Engineer: One residue stands out at this site: a tryptophan, the only one in the patch of target that the binder covers. What is the target, and what is the starting point?

Analyst: The target is a MarR family winged helix-turn-helix transcriptional regulator from Pseudomonadota, a family of DNA-binding proteins. The binder is an 82-residue minibinder.

Target sequence: MAEHIADPEADRTLTLAGDLRVALGAVIRRLRDQANPGDLTWSQKSVLSRIEREGPATISALARAEGVRPQSMGATVSGLETAGWLHGAPDPNDGRQTVLSLTPACVDMIRA

Starting binder: SSIKEILKEYKEEFDEEIDEQEKNGDEKALEKVLKFIIRLLEKLLDKVLEVKKLSISDVFAIIDFLIEAVKKFIEFLEAKNQ

Predicted complex (target, then binder):
Amino acid sequence: MAEHIADPEADRTLTLAGDLRVALGAVIRRLRDQANPGDLTWSQKSVLSRIEREGPATISALARAEGVRPQSMGATVSGLETAGWLHGAPDPNDGRQTVLSLTPACVDMIRA
Amino acid sequence: SSIKEILKEYKEEFDEEIDEQEKNGDEKALEKVLKFIIRLLEKLLDKVLEVKKLSISDVFAIIDFLIEAVKKFIEFLEAKNQ
Repeated sequence: MAEHIADPEADRTLTLAGDLRVALGAVIRRLRDQANPGDLTWSQKSVLSRIEREGPATISALARAEGVRPQSMGATVSGLETAGWLHGAPDPNDGRQTVLSLTPACVDMIRA
Repeated sequence: SSIKEILKEYKEEFDEEIDEQEKNGDEKALEKVLKFIIRLLEKLLDKVLEVKKLSISDVFAIIDFLIEAVKKFIEFLEAKNQ
């Protein structure tokens, strides 16, 4: 217990992992701090990026992936639909669910 | 855009370093890769801070770059455990 000898390689790796977390956090914080009137919120940007990378998804799947409550994701998605960036259609495998896709306008905006 | 060009350069540098450490890396390969990633993120932050306003397209490109870098790093870790 008290006799455990420090492993210098493991200690250096843990230190570097911490430094990595700090460096990555700084980049992410700058992205989140991007504030412009009329611009998308960070939550909206994150949802659009996920759908762009992973394809169409339901609100429940997005909520789980983003670590938020379904009602919060519902509000985020509603704003994106109203703004013309997302389109919802019934899930062909479960008509009770709506699958959200990027609109052509959204694809153009992302690739601008 | 300047950001997308920089991300392309950083991705190439990252892939080359990871591939080099997978092929020829010694017992300090993980440490070298971690230091390289940290330096790359710091360089990215410096470039991002120089920009007055990031377009949504640039934000998405940065996010994609980070995710692809994580995927490549995980592949490196899996290769070392063989």

Engineer: Where does that tryptophan sit, and what surrounds it?

Analyst: It is Trp42 of the target, and the binder's Ile63 packs against it. Two binder helices do most of the work. Helix 2 runs along a greasy stripe of the target: Leu16, Leu20, Ala23, Leu24 and Val27. Helix 3 covers Trp42, Lys45, Leu48 and Ser49, with Phe60 in the middle. Charged target residues, including Glu9, Arg12, Arg30, Glu52 and Arg53, frame the site. All of this, structures and binding outcomes alike, is computed, and nothing here has been measured.

Engineer: Then I take each edit against the baseline, meaning the best design so far. First, Lys35→Glu in helix 2. Does this mutant weaken or strengthen the predicted association with the target?

Analyst: It weakens it, by prediction. In the baseline, Lys35 of the binder lies against the target's Leu16. The model finds no reliable placement for Glu35, so that contact can't be counted on. A likely reason is that lysine's long carbon chain can cover a leucine, while glutamate is shorter and brings its charge closer. The baseline keeps Lys35.

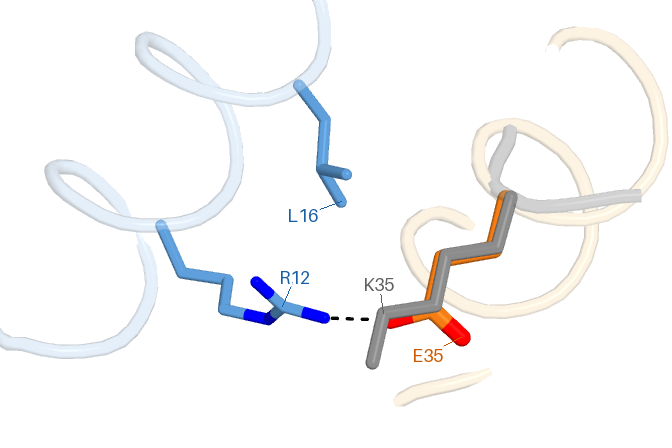
Close-up of Lys35→Glu, with the old side chain in gray, the new one in orange and target residues Arg12 and Leu16 in blue. Only one of the repeated predictions is pictured each time, with dashes for its possible hydrogen bonds; a bond that most other predictions lack is treated as absent in the text.

Engineer: Next, Leu44→Val, also in helix 2. Does it bring about stronger predicted binding than the baseline?

Analyst: No, binding is predicted to weaken. Leu44 only grazes the target's Val27, and Val44 has no dependable position in the model. Valine is smaller, so it may reach Val27 less well, but so slight a contact hardly explains the loss. Leu44 stays.

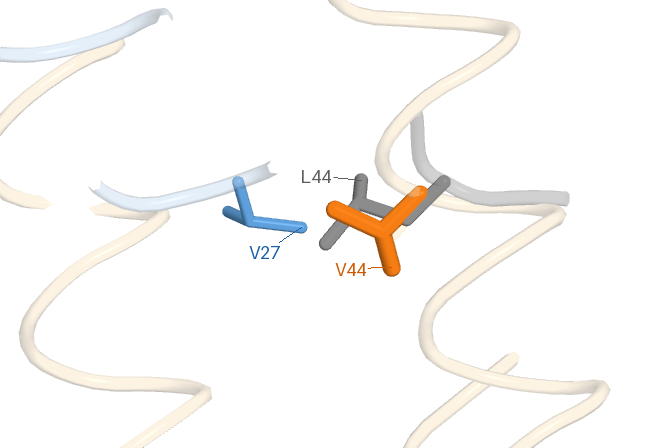
Close-up of Leu44→Val near the target's Val27.

Engineer: Leu49→Lys, at the end of helix 2. Is it expected to increase affinity?

Analyst: Yes, an increase is expected. The contacts don't say why. Residue 49 lightly touches the target's Arg30 before and after the edit, and lysine shares arginine's positive charge, so no attraction accounts for the gain. Nearby, the binder's Leu45 now packs on Arg30, while Val51 loses its backbone hydrogen bond to that same residue. Lys49 is carried forward into the new baseline.

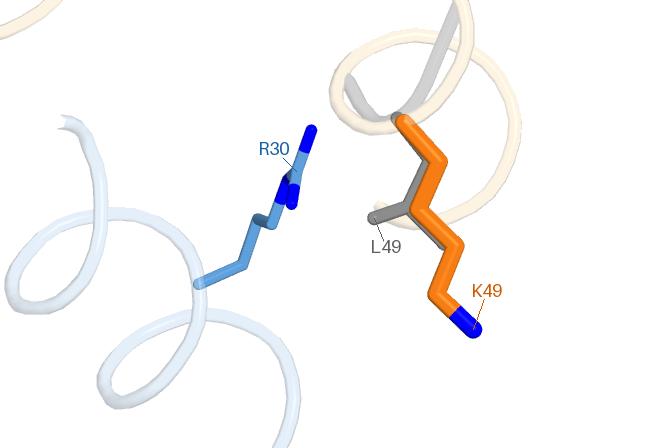
Close-up of Leu49→Lys beside the target's Arg30.

Engineer: On helix 3, Asp64→Ser. Tell me if it compromises predicted binding.

Analyst: No, binding is predicted to stay about the same. Asp64 sits near the target's Glu52, negative beside negative. Serine removes that clash of charge and makes a faint contact with Arg53 instead. The repulsion is probably too weak to matter much here. Elsewhere, the binder's Lys28 ends up close to the target's Arg12, another pairing of like charges. Asp64 stays in the baseline.

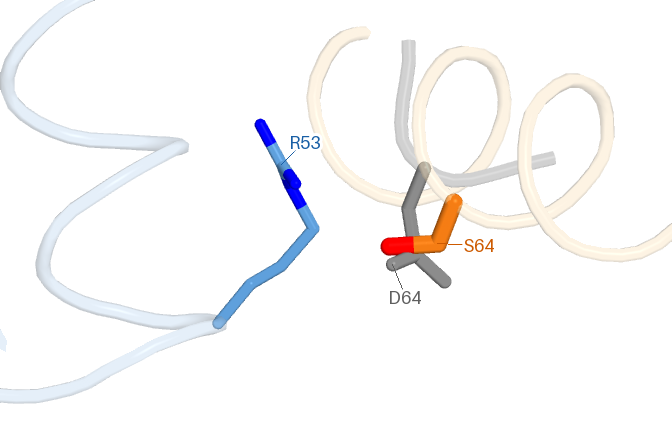
Close-up of Asp64→Ser with the target's Arg53.

Engineer: Now a double mutant, Glu31→Asn/Ile63→Met, with one edit in each of the two contacting helices. Does it weaken or strengthen the predicted association?

Analyst: It is predicted to strengthen it. Glu31 starts with a salt bridge to the target's Arg12 and a contact with Leu16. Asn31 gives up the salt bridge, keeps Leu16, and hydrogen-bonds to Glu9, through both its side chain and its backbone, and to Thr13. A neutral side chain plausibly suits a spot beside Glu9 better than a negative one.

Engineer: And the methionine?

Analyst: Ile63 has light contacts with Leu31, Trp42 and Ser49 of the target, and Met63 packs more firmly on Trp42. Ser57 of the binder also shifts, losing a hydrogen bond to the backbone of Ile110 but packing on Ala112. The edits arrive together, so neither can claim the gain alone. Both are carried forward.

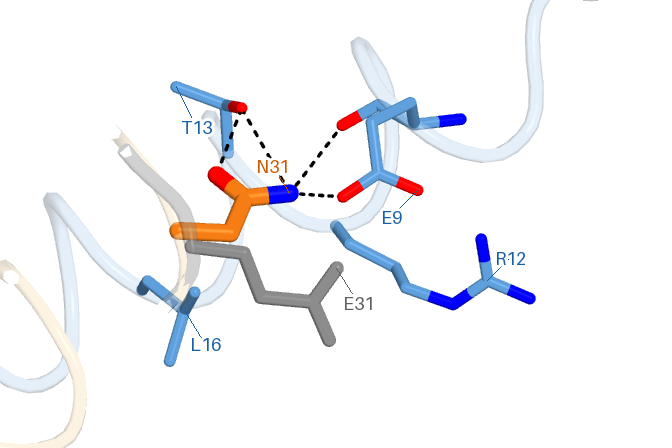
Close-up of Glu31→Asn with target residues Glu9, Arg12, Thr13 and Leu16.

Engineer: Leu40→Gln, in helix 2. Does it give stronger predicted binding than the baseline?

Analyst: No, predicted binding roughly matches the baseline. Neither Leu40 nor Gln40 has a lasting contact with the target, so a change from greasy to polar has little to act on at the interface. Leu40 stays.

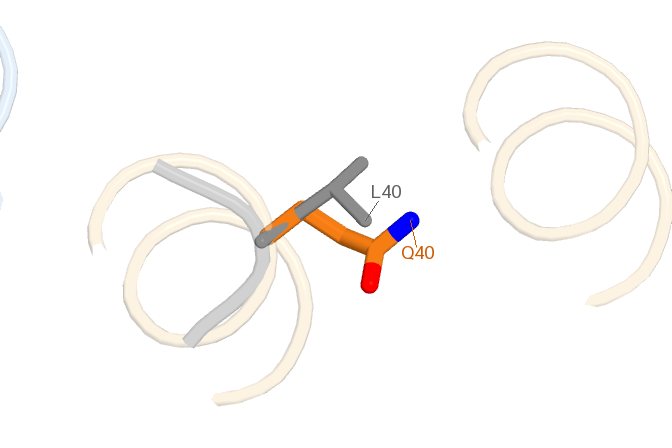
Close-up of Leu40→Gln, where no target residue is close enough to be drawn.

Engineer: Val48→Phe/Ile62→Phe puts an aromatic ring on each helix. Is an increase in affinity expected?

Analyst: No, a decrease is expected, even though the contact list looks richer. Val48 packs on the target's Arg30. Phe48 reaches Val27 and Leu31 instead, and its backbone hydrogen-bonds to Arg30. Ile62 packs on Leu31, and Phe62 adds Val27. The contacts therefore don't explain the loss. Two bulky rings converging on the same two target residues may crowd the site, but that is a guess, and the pair can't be split. Val48 and Ile62 stay.

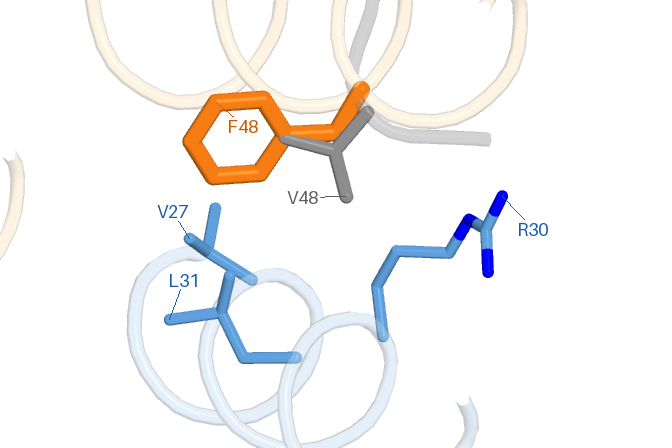
Close-up of Val48→Phe with target residues Val27, Arg30 and Leu31.

Engineer: Leu54→Pro/Phe60→Asn, the first in the loop before helix 3 and the second in helix 3 itself. Does it compromise predicted binding?

Analyst: Yes, severely, according to the prediction. In the baseline, Leu54 packs on the target's Gln34 and makes a backbone hydrogen bond to it. Phe60 packs on Lys45, Leu48, Ser49 and Ile110. Neither replacement has a trustworthy position in the model. Asparagine is small and polar, so it likely can't fill the space of a phenylalanine ring between Leu48 and Ile110. How much of the damage belongs to the proline remains open. Leu54 and Phe60 stay.

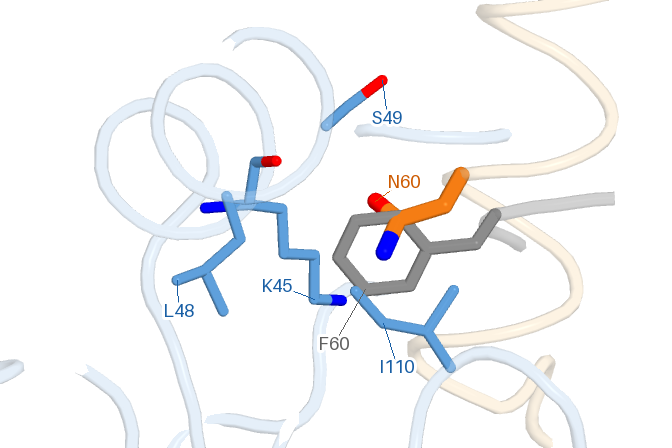
Close-up of Phe60→Asn with target residues Lys45, Leu48, Ser49 and Ile110.

Engineer: Leu34→Glu/Phe60→Arg, which returns to position 60 and adds a helix 2 edit. Does the association weaken or strengthen?

Analyst: It is predicted to weaken by a large margin. Leu34 packs on the target's Leu16, and Phe60 covers the same four residues as before. The model places neither new side chain with confidence. Both edits swap a greasy group for a charged one, a poor match for leucine and isoleucine, and Arg60 would also bring positive charge toward Lys45. The two effects can't be separated. The baseline is unchanged.

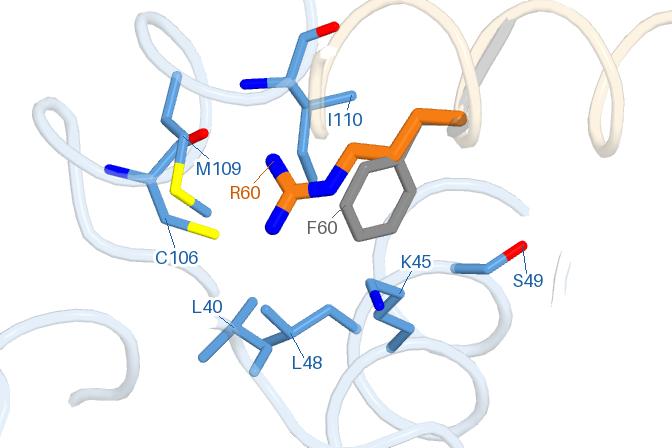
Close-up of Phe60→Arg, laid onto the earlier design's pose, with target residues Leu40, Lys45, Leu48, Ser49, Cys106, Met109 and Ile110.

Engineer: Position 34 again, with a neighbor: Lys28→Arg/Leu34→Ala. Is binding predicted to be stronger than the baseline's?

Analyst: No, it comes out about level. Ala34 still packs on the target's Leu16, which may be why trimming the leucine costs so little. Arg28 touches Glu9 more lightly than Lys28 does, and Asn31 loses its hydrogen bond to the backbone of Glu9. Against that, the binder's Leu66, Val70 and Phe73 pick up contacts with Val27, Leu24 and Leu20. Gains and losses could be offsetting each other. Lys28 and Leu34 stay.

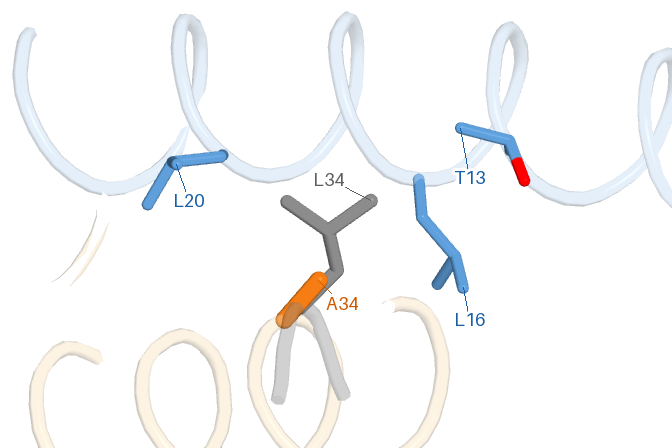
Close-up of Leu34→Ala with target residues Thr13, Leu16 and Leu20.

Engineer: Leu30→Met/Glu68→Met, one edit on each helix. Is higher affinity expected?

Analyst: No change is expected. Met30 packs on the target's Thr13, where Leu30 only brushes it, but one greasy side chain replacing another adds no new kind of interaction. Residue 68 has no steady contact in either form. Leu66 trades Leu24 for Val27. Leu30 and Glu68 stay.

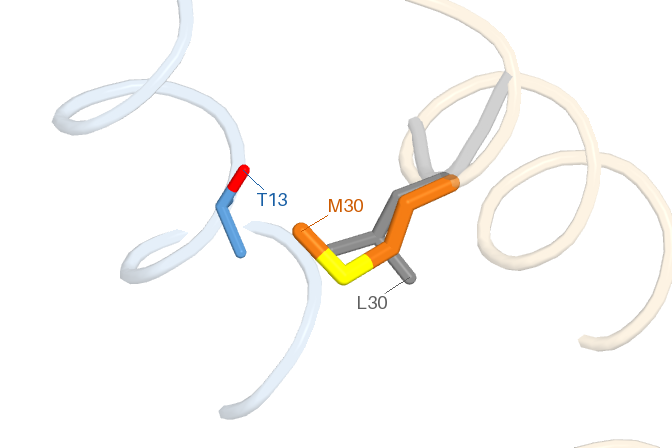
Close-up of Leu30→Met beside the target's Thr13.

Engineer: Lys71→Tyr, further along helix 3. Does it compromise predicted binding?

Analyst: No, predicted binding is intact and about equal to the baseline's. Lys71 has no steady contact with the target, and Tyr71 makes only glancing ones with Arg53 and Glu54. That is probably too little to shift the balance. Lys71 stays.

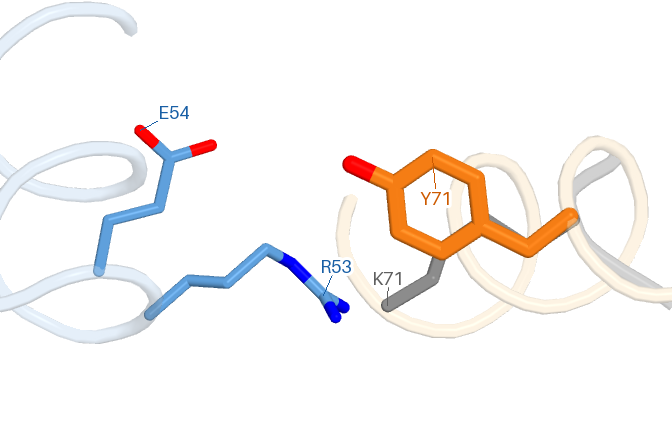
Close-up of Lys71→Tyr with target residues Arg53 and Glu54.

Engineer: Glu68→Tyr, by itself this time. Does it weaken or strengthen the association?

Analyst: By prediction, it does neither. Tyr68, like Glu68, has no steady contact with the target, so the ring has nothing to stack against. Leu66 gains a contact with Val27, without any visible benefit. Glu68 stays.

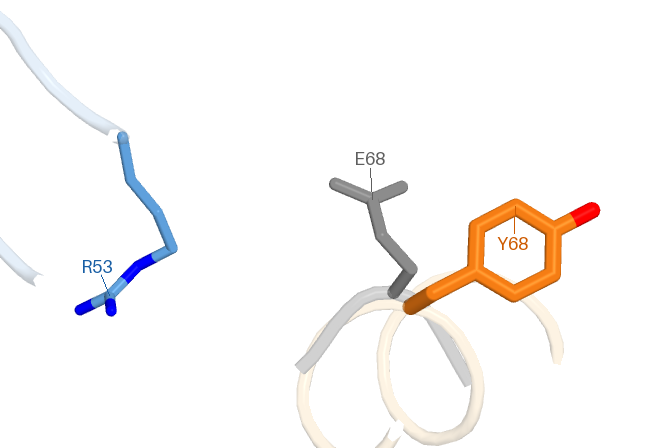
Close-up of Glu68→Tyr near the target's Arg53.

Engineer: Ile67→Ala, in helix 3. Does it bring about stronger predicted binding?

Analyst: Yes, stronger binding is predicted. Ile67 packs on the target's Arg53, and the much smaller Ala67 still does. Perhaps a bulky greasy group is simply not needed beside a charged arginine. The contacts show no gain to account for the result, and the binder's Lys4 even loses a hydrogen bond to the backbone of Ala112. Ala67 is carried forward.

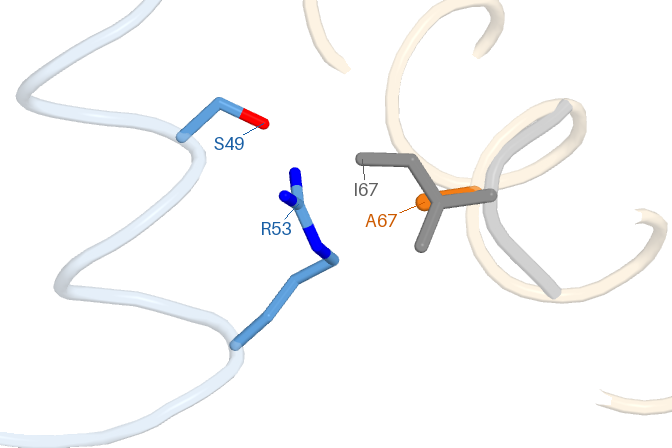
Close-up of Ile67→Ala with target residues Ser49 and Arg53.

Engineer: Ile38→Trp/Val48→Asp, both in helix 2. Is an increase in affinity expected?

Analyst: No, a large decrease is expected. Ile38 packs on the target's Leu16, Asp19 and Leu20, and Val48 on Arg30. The model is unsure where either replacement goes. Tryptophan is far larger than isoleucine and may not fit the same space. Asp48 could in principle attract Arg30, yet no such contact is predicted with confidence. The two edits can't be judged apart. Ile38 and Val48 stay.

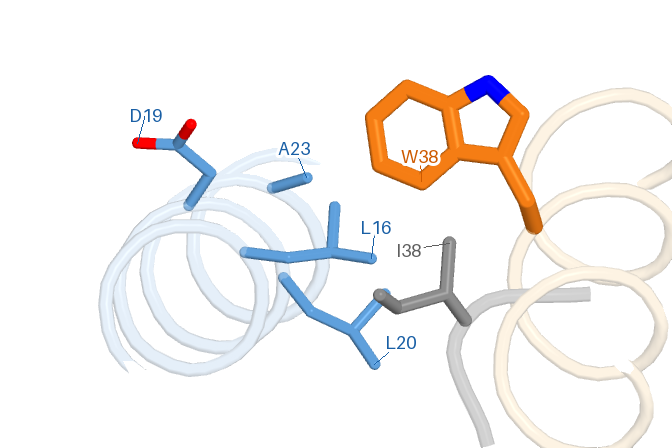
Close-up of Ile38→Trp with target residues Leu16, Asp19, Leu20 and Ala23.

Engineer: Lys28→Asn/Leu30→His, at the start of helix 2 and just before it. Tell me if this compromises predicted binding.

Analyst: It doesn't; the prediction is that it strengthens it. Leu30 packs on the target's Thr13. His30 keeps that contact and adds a hydrogen bond, which suits a polar threonine better than a purely greasy side chain can. Asn28 touches Glu9 more lightly than Lys28 does, and Asn31 loses its hydrogen bond to the backbone of Glu9. Leu34 gains Leu20, and Leu66 gains Val27. The histidine has the clearer contact story, but the two edits come as a pair and share the result. Both are carried forward.

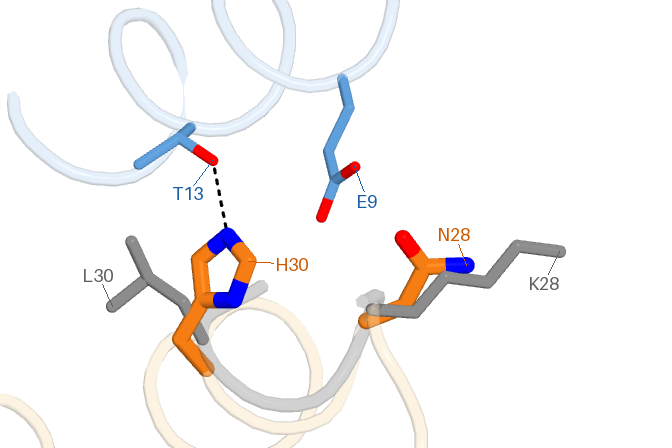
Close-up of Leu30→His and Lys28→Asn with target residues Glu9 and Thr13.

Engineer: Which design stands as the best overall, and what does it contain?

Analyst: This last mutant does. It carries Lys28→Asn, Leu30→His, Glu31→Asn, Leu49→Lys, Ile63→Met and Ile67→Ala, and it is predicted to bind far better than the starting design. Whether it binds in reality is unknown.

Final binder: SSIKEILKEYKEEFDEEIDEQEKNGDENAHNKVLKFIIRLLEKLLDKVKEVKKLSISDVFAIMDFLAEAVKKFIEFLEAKNQ

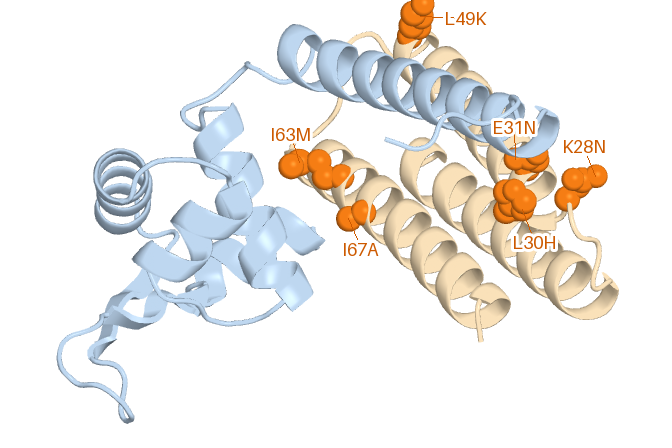
The whole final complex, with the target in pale blue, the binder in pale orange and the side chains that differ from the start shown as orange spheres.

Engineer: So what does this target want from a binder?

Analyst: The predictions favor a greasy spine on helix 2. Leu34, Ile38, Leu41 and Leu45 follow the target's stripe from Leu16 to Val27. Alanine is tolerated at 34 alongside Lys28→Arg, while glutamate there belongs to a badly failing pair. Lys35 is preferred over glutamate, and Leu44 over valine.

Engineer: And helix 3?

Analyst: Phe60 looks like the anchor over Lys45, Leu48, Ser49 and Ile110. Both mutants that replace it with a polar or charged residue are predicted to fare far worse, though each carries a second edit. Met63 suits Trp42, and a small alanine is enough at 67, beside Arg53.

Engineer: Where does polarity help?

Analyst: At the edge near Glu9 and Thr13. Neutral side chains that can hydrogen-bond, Asn31 and His30, appear in the improved designs, each with a partner edit. Lys49 helps too, for reasons the contacts leave open.

Engineer: What should be avoided?

Analyst: Charge placed against the greasy stripe or in Phe60's place, and oversized rings at 38, 48 and 62, with the caution that those rings were only seen in pairs. Edits at 40, 68 and 71, which have little or no contact with the target, are predicted to change little. Above all, a longer contact list is no guarantee: the double phenylalanine mutant gains contacts and is still predicted to bind less well.